Mutating a minibinder against a DUF4468 domain-containing protein

The target is a DUF4468 domain-containing protein from Bacteroidota.

Target sequence: MKKAIVILSLILTAGLGNLSAQDTKMSKDKKVMMMPNLSNWPEASRMAVKEITGKYGKADAVTKDELIWMNKGIWKKICINKKETKHSFPIEHTDMMQTTISYKVPVDMMDELGKFDGSVTFDRTQGTMSARCDQEGNNFLALNLAHDIITGKKSVEQARTAYGDIVKEKMNGANPVYMQKLTFSTQENAADPDTNTTGLTKEDVMKGIKKSEAK

Starting binder sequence: KSLEDIKEMIENGEDLDDTMYDFFMVLNDDGMSEEDQDYFNYVFQEAMEITDEEELIQLFLDVLRYFQGRDLEYAIVFLIILALYIDENE

Folding the sequences together gives this model.
């Protein structure tokens, strides 16, 4: 079998249609990842993709509306969406970049995080905390301040004030540590499967399934 | 990155998944239409399904005809990456 690069060279050199065909087979079960097409994406979303691609390389998954990086640096996941979400805190902007870390958010602090920043989210059973903003530095800032609330270093009000102050420092040419990296370590084994307090057993469930199937 | 950077990646033998991805980022940066970017994606997917040399020749010719008289340099660079990709995955 001729290599595909040889075939292409012959086409380009000899003009169209001069190649001898050989009976070759390319047995193909592999699907390749779709490549990014950002032509109709908002500018902020395109800039976010460019930032993350420049720092972390190609996305691990690409769809028409979403790009995903898995296990990049301290990030368990980076997800960039085509669609922007309006967000007025600390100042009017749009969110499209969600970054996720392994982190156990205490149940008693979940309400406080909701009061702090609506783009900070968490999943108790998976053991994750995420921020969604427009660039990695703002996501670091949100997560650092969320950690300060969780550990009692700052109240919600203090964290919201600090967010604005640090963003202002950055706009004035500073390079705040809170926007460069996480100032705490992510957690291993953060997942919380909760506890069965119901008394239900797997046998109870199987009895119900068999009873339903017999009807 | 620029199209010339992509050519350097090819010459340096850089990873072909990275090279193809960065080629598409260049298409976006250089303002290639959604339709033409989708066409390159389609050709990439179709090439992975081809099992016959004559079909591959036809696919390469189709791409060159599609870009006849416009953006031909992008088409040629794409086909070089694609051909190397096919050869690496044989």
């Amino acid at each position: 079998m001729k290599k595909a690069i040889v075939i292409l060279s012959l086409i380009l050199t000899a003009g169209l249609g001069n190649l001898s065909a050989q009976d070759t087979k390319m047995s193909k079960d592999k699907k390749v990842m779709m490549m990014p097409n950002l032509s109709n994406w908002p500018e902020a979303s395109r800039m976010a993709v460019k930032e993350i691609t420049g720092k972390y390389g190609k996305a691990d998954a690409v769809t028409k509306d979403e790009l995903i990086w898995m296990n990049k640096g301290i990030w368990k996941k980076i997800c960039i969406n085509k669609k922007e979400t309006k967000h007025s805190f600390p100042i009017e902007h749009t969110d499209m970049m969600q970054t996720t870390i392994s982190y156990k958010v205490p149940v008693d602090m979940m309400d406080e995080l909701g009061k702090f920043d609506g783009s900070v989210t968490f999943d108790r059973t998976q053991g994750t905390m995420s921020a969604r903003c427009d660039q990695e530095g703002n996501n670091f800032l949100a997560l650092n301040l969320a950690h300060d609330i969780i550990t009692g270093k700052k109240s919600v009000e203090q964290a919201r004030t600090a967010y604005g102050d640090i963003v202002k420092e950055k706009m004035n040419g500073a390079n705040p540590v809170y926007m460069q990296k996480l100032t705490f370590s992510t957690q291993e084994n953060a997942a919380d499967p909760d506890t069965n307090t119901t008394g239900l057993t797997k046998e109870d469930v199987m009895k119900g399934i068999k009873k339903s199937e017999a009807k | 990155k620029s199209l010339e950077d992509i050519k350097e990646m090819i010459e340096n033998g850089e990873d072909l998944d990275d090279t193809m991805y960065d080629f598409f980022m260049v298409l976006n940066d250089d303002g290639m239409s959604e339709e033409d970017q989708d066409y390159f994606n389609y050709v990439f997917q179709e090439a992975m399904e081809i099992t016959d040399e004559e079909e591959l020749i036809q696919l390469f010719l189709d791409v060159l005809r599609y870009f006849q008289g416009r953006d031909l340099e992008y088409a040629i660079v794409f086909l070089i990456i694609l051909a190397l990709y096919i050869d690496e995955n044989e």

All structures and binding effects here are computed predictions, so experiments might show something different.

The variant with leucine in place of binder Met25 and serine in place of Asn28 is predicted to outperform the starting design. In helix 2, Leu25 keeps methionine's contacts with target Pro36 and Leu38 and trades Val49 for Thr53. Ser28 stays against target Leu38 and adds a hydrogen bond to its backbone. A compact hydrophobe and a small hydroxyl plausibly suit this loop, though their contributions cannot be separated. Both carry forward in the incumbent, the best design so far.

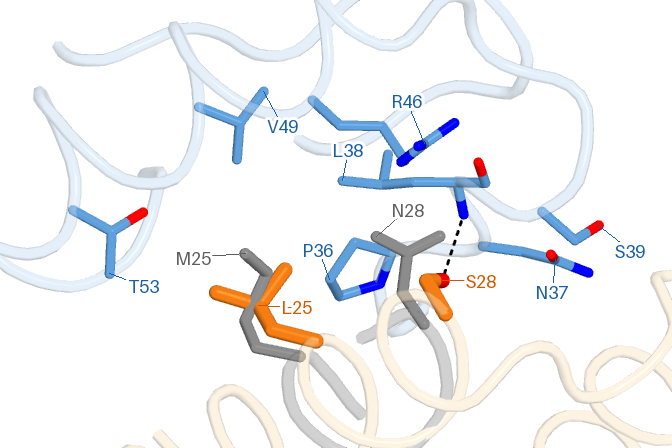
Leucine and serine in place of binder Met25 and Asn28, with old side chains gray, new ones orange, and target residues, including Pro36, Leu38 and Thr53, blue. Only one of the repeated predictions is pictured each time, with dashes for its possible hydrogen bonds; the description keeps to bonds found in a majority of the models.

With glutamate in place of Gln37 and valine in place of Ala47, both in binder helix 3, predicted binding is weaker than the incumbent's. Residue 37 still touches target Asn37, residue 47 still has no steady partner, and binder Ser28 even gains a hydrogen bond to the backbone of target Ser39. The contacts do not explain the loss.

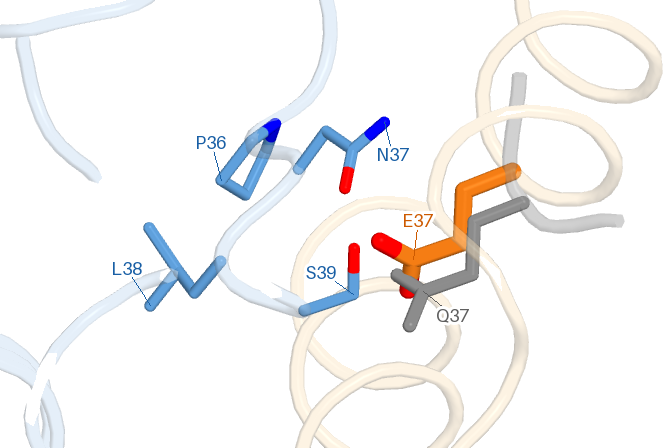
Glutamate in place of binder Gln37, beside target Pro36 through Ser39.

The model suggests that methionine in place of binder Tyr21 and serine in place of Asp38 leave affinity far lower than before. No reliable pose emerges. In the incumbent, Tyr21 lies against target Pro36, Thr53, Lys58 and Ala59, hydrogen bonding to Thr53 and the Ala59 backbone, while Asp38 bonds to target Asn37. Methionine lacks both ring and hydroxyl, a likely cost, but the shorter serine may also contribute.

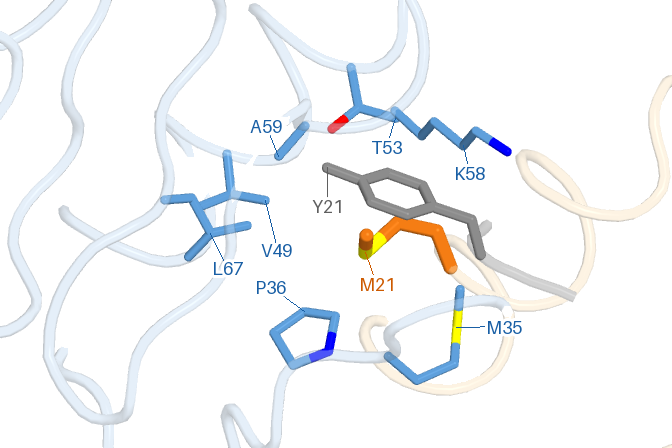
Methionine in place of binder Tyr21, with target Pro36, Thr53, Lys58 and Ala59.

Benchmarked against the incumbent, the variant with tyrosine in place of binder Gln45 and asparagine in place of Ile80 ranks lower for predicted binding. Tyr45 keeps the contact with target Val32 and adds Met34, while binder Asp17 loses target Lys58. In helix 5, Asn80 still meets target Leu8, and setting a polar amide against that leucine may be unfavorable.

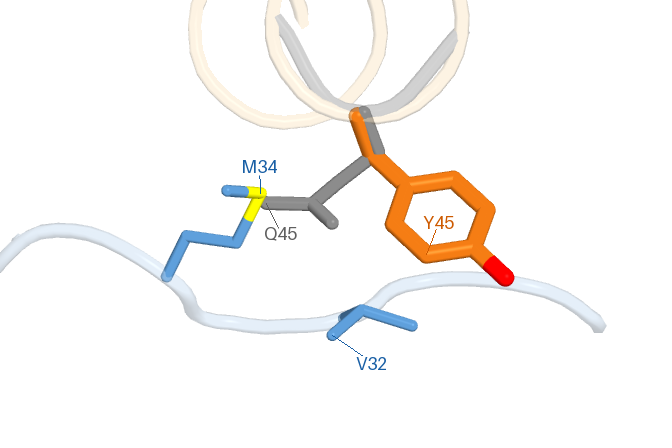
Tyrosine in place of binder Gln45 near target Val32 and Met34, with the old binder laid onto the new pose.

As a result of glutamate in place of binder Asp29 and glutamine in place of Leu79, predicted affinity holds. The longer acid preserves the salt bridge to target Lys50. Gln79 gives up leucine's contact with target Leu8, the pose shifts, and helix 4 loses some packing against target Ala4, Ile7 and Leu12. That surface seems to tolerate some loosening. A tie leaves the incumbent unchanged.

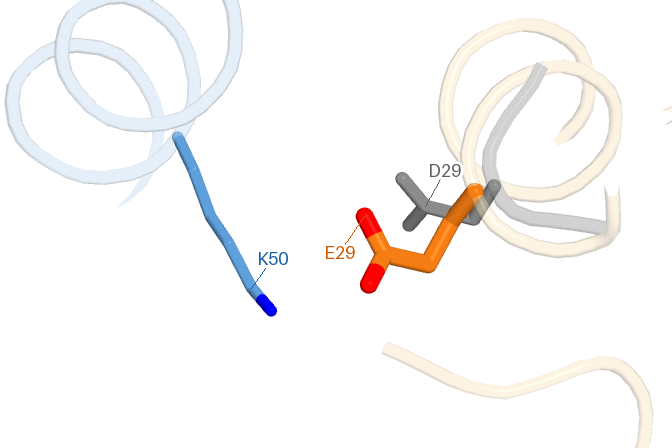
Glutamate in place of binder Asp29, beside target Lys50.

Tryptophan in place of Asp17 and glutamate in place of Met48 in the binder are expected to lower affinity. Residue 17 leaves target Lys58 for Met35, and residue 48, now charged, loses target Val32. In the shifted pose, binder Tyr21 gains target Met35 but loses Thr53 and its packing against Ala59. These losses may outweigh the gains, which include a salt bridge from binder Asp38 to target Lys64.

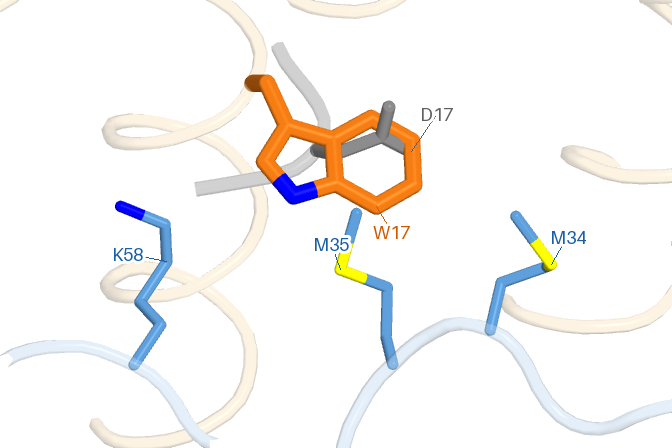
Tryptophan in place of binder Asp17, with target Met34, Met35 and Lys58.

The variant with tyrosine in place of binder Asp52 and glycine in place of Tyr85 parallels the incumbent in predicted binding. Loop residue 52, previously without a steady partner, now reaches target Thr24 and Lys25, while removing the ring at 85 forfeits contact with target Val32. Binder Glu34 also gains a salt bridge to target Lys64. Gains and losses may cancel, or each may matter little.

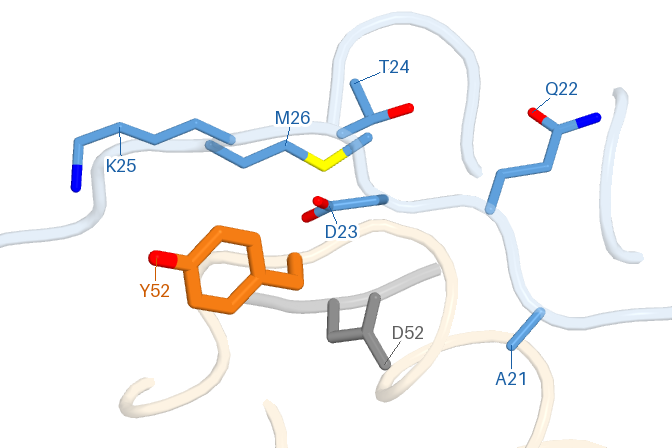
Tyrosine in place of binder Asp52, along target Ala21 through Met26.

With arginine in place of binder Gln37 and lysine in place of Ala83, modelled binding is far weaker than the incumbent's. The complex is too uncertain to read new contacts from. In the incumbent, Gln37 touches target Asn37, and Ala83 sits against target Ala4 and Ile5. A long, charged lysine probably fits that nonpolar spot poorly, although the arginine could share the blame.

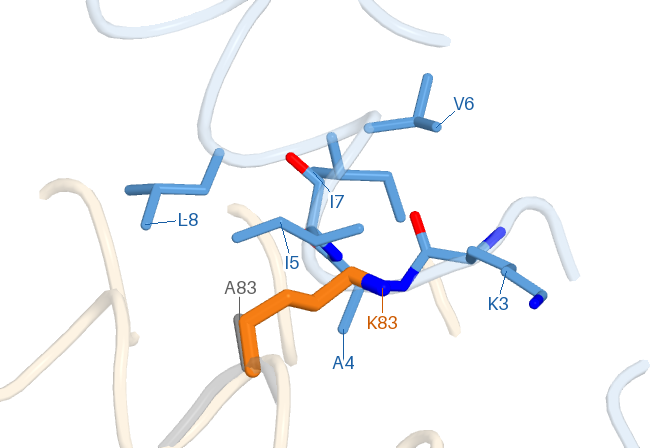
Lysine in place of binder Ala83 near target Ala4 and Ile5, with the variant laid onto the earlier design's pose.

The model suggests that glutamate in place of binder Ile50 and methionine in place of Leu79 leave affinity about where it was. Loop residue 50 goes from no steady contact to grazing target Met26, and binder Glu53 gains a salt bridge to target Lys2. Met79 meets target Leu8 as leucine does. Taken with the glutamine variant, this makes position 79 look permissive.

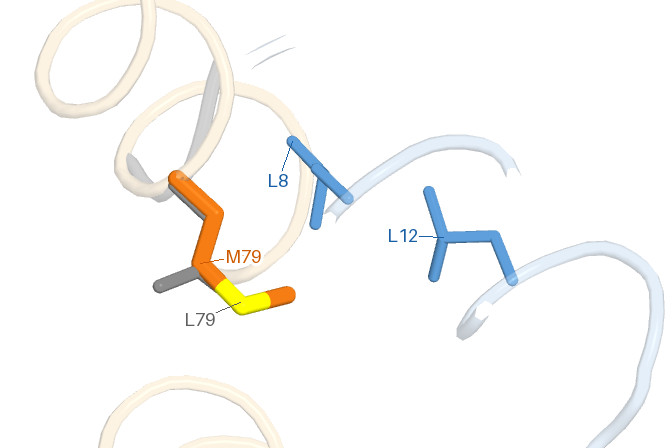
Methionine in place of binder Leu79, with target Leu8 and Leu12.

Set against the incumbent, the variant with phenylalanine in place of Glu54 and isoleucine in place of Leu64, both in binder helix 4, ranks about equally for predicted binding. Neither side chain at 54 steadily engages the target. Leu64 rests against target Leu12, whereas Ile64 only brushes target Ile11 and Leu12, so snug packing here appears dispensable.

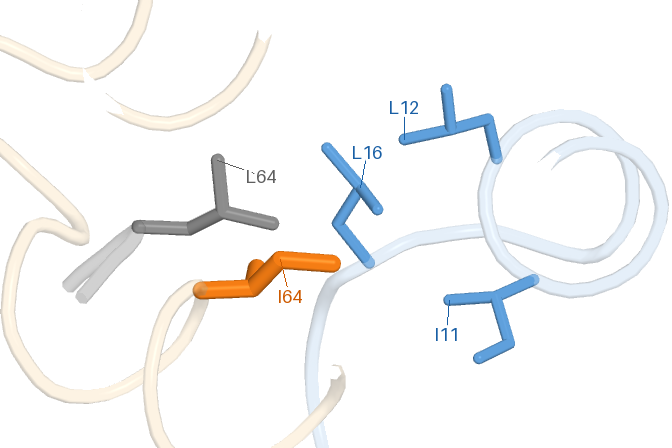
Isoleucine in place of binder Leu64, with target Ile11, Leu12 and Leu16.

With serine in place of binder Ala47 and phenylalanine in place of Ile80, computed affinity holds. Residue 47 still makes no steady contact. Phe80 extends isoleucine's contact with target Leu8 to Ile5 and Leu12. Alongside the asparagine variant, this suggests that nonpolar character at 80 may matter more than size.

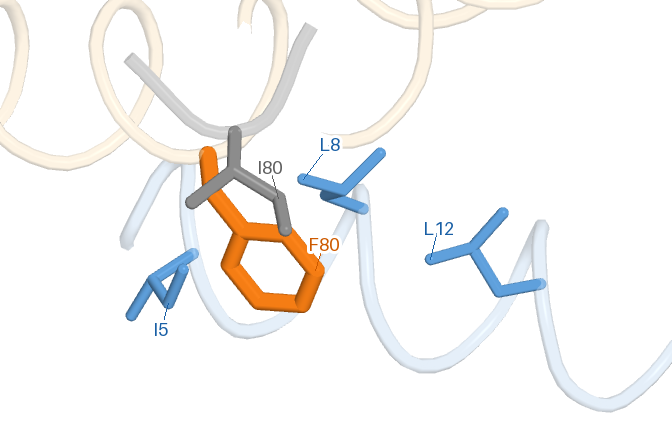
Phenylalanine in place of binder Ile80, with target Ile5, Leu8 and Leu12.

Isoleucine in place of Gln37 and valine in place of Ile86 in the binder are expected to raise affinity. Each keeps its partner, target Asn37 and Ala4 respectively. New hydrogen bonds appear elsewhere: binder Ser28 and the Met32 backbone engage target Ser39, and binder Asn89 engages target Lys30. The mutations may help their neighbors settle, but neither is tested alone, and the Ser28 bond also appears in the Glu37 variant, whose predicted binding is weaker. Both carry forward in the new incumbent.

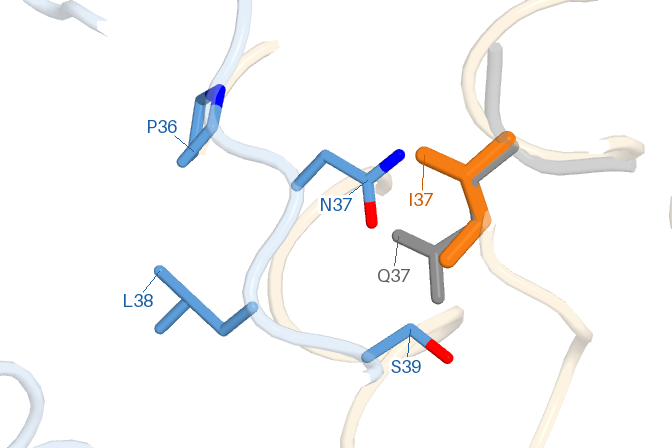
Isoleucine in place of binder Gln37, beside target Pro36 through Ser39.

The variant with glutamate in place of Asp17 and lysine in place of Phe24, both in binder helix 2, is predicted to underperform the incumbent by a wide margin. Residue 17 nearly loses target Lys58, and residue 24 keeps target Pro36 but loses Met35. As the pose shifts, binder Met32 and Asn41 lose their hydrogen bonds, and Phe44 leaves target Val32. Putting a charge where a ring covers nonpolar residues is a plausible cause, though the glutamate may contribute.

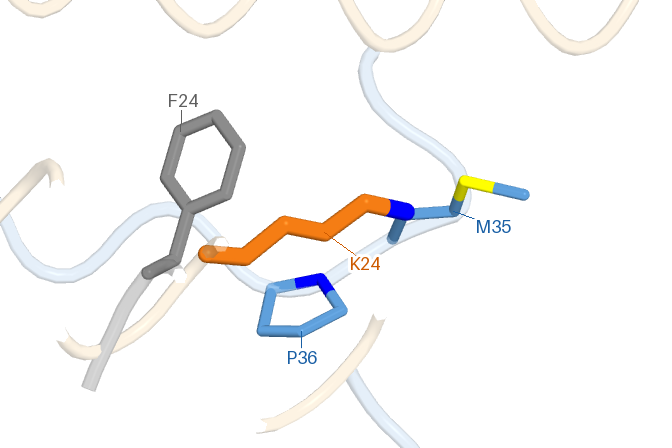
Lysine in place of binder Phe24, with target Met35 and Pro36.

With tryptophan in place of binder Phe44 and phenylalanine in place of Leu84, predicted binding is about the same as the incumbent's. Residue 44 still covers target Val32 and Met35, and residue 84 still meets target Ile5, although binder Asn89 loses its bond to target Lys30. Both sites seem to accept larger hydrophobes without profiting from them.

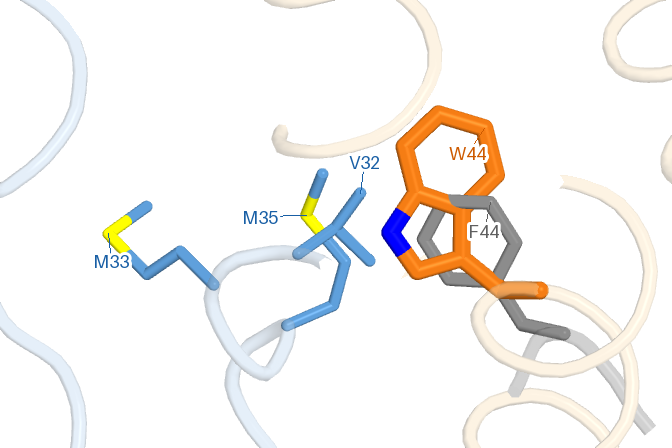
Tryptophan in place of binder Phe44, with target Val32, Met33 and Met35.

The model suggests that tryptophan in place of binder Tyr21 and isoleucine in place of Ser28 leave affinity far lower than before. Trp21 newly reaches target Met35, Val62 and Leu67 and still bonds to Thr53, but loses the Ala59 backbone bond. Ile28 touches target Asn37 and Leu38 but has no hydroxyl for the Leu38 and Ser39 backbone. Binder Leu25 also loses target Pro36 and Leu38. The added bulk appears a poor exchange for those bonds and that packing.

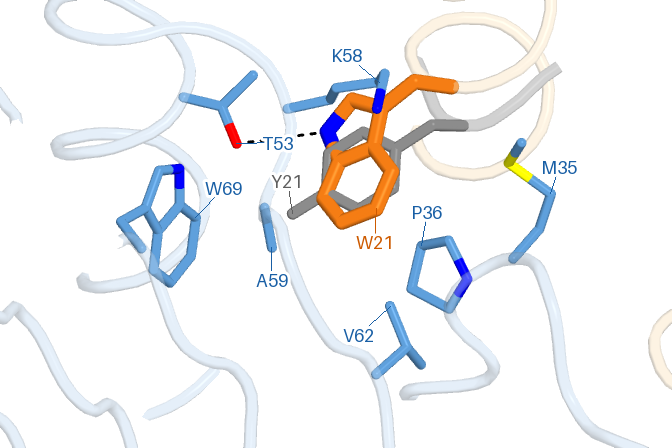
Tryptophan in place of binder Tyr21, with target Met35, Thr53, Ala59 and Val62.

Benchmarked against the incumbent, the variant with tryptophan in place of binder Phe44 and tyrosine in place of Leu61 ranks about equally for predicted binding. Here Trp44 keeps target Met35, loses Val32 and hydrogen bonds to the Met33 backbone. Where Leu61 only grazes target Ile11, Tyr61 lies against target Ile11 and Leu16 and bonds to the latter's backbone. The contacts do not explain why no gain follows.

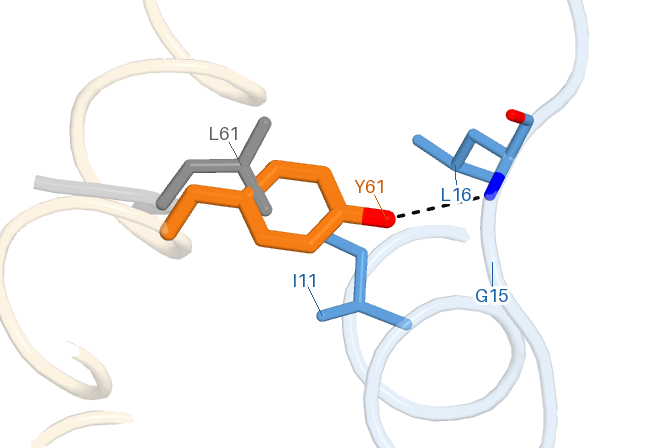
Tyrosine in place of binder Leu61, with target Ile11, Gly15 and Leu16.

The best design overall carries leucine in place of Met25, serine in place of Asn28, isoleucine in place of Gln37 and valine in place of Ile86. Its interface is modelled with confidence, and its predicted binding is far better than the starting design's.

Final binder sequence: KSLEDIKEMIENGEDLDDTMYDFFLVLSDDGMSEEDIDYFNYVFQEAMEITDEEELIQLFLDVLRYFQGRDLEYAIVFLIILALYVDENE

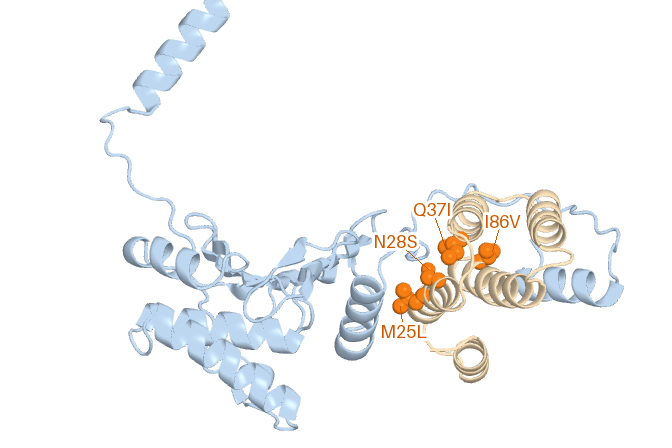
The final complex, with the target pale blue, the binder pale orange, and side chains that differ from the start as orange spheres.

Because the mutations come in pairs, preferences at single positions remain inferences. The predictions favor a binder whose helices 2 and 3 fit closely along target Val32 to Asn40 and reach Thr53, Lys58 and Ala59. On the binder, that means tyrosine at 21 for packing and hydrogen bonding, phenylalanine at 24, a compact hydrophobe at 25, a small hydroxyl at 28 and an aromatic ring at 44. They also favor isoleucine over a charge at 37, and keeping Asp17, Asp38, Asn41 and Met48.

Against the target's hydrophobic N-terminal helix, the predictions favor a largely nonpolar binder face, with a hydrophobe at 80, a small residue at 83 and valine at 86, while 61, 64, 79 and 84 allow some latitude. They argue against lysine at binder positions 24 and 83, against bulk that sacrifices hydrogen bonds to the target backbone, and against counting on extra contacts alone to raise predicted affinity.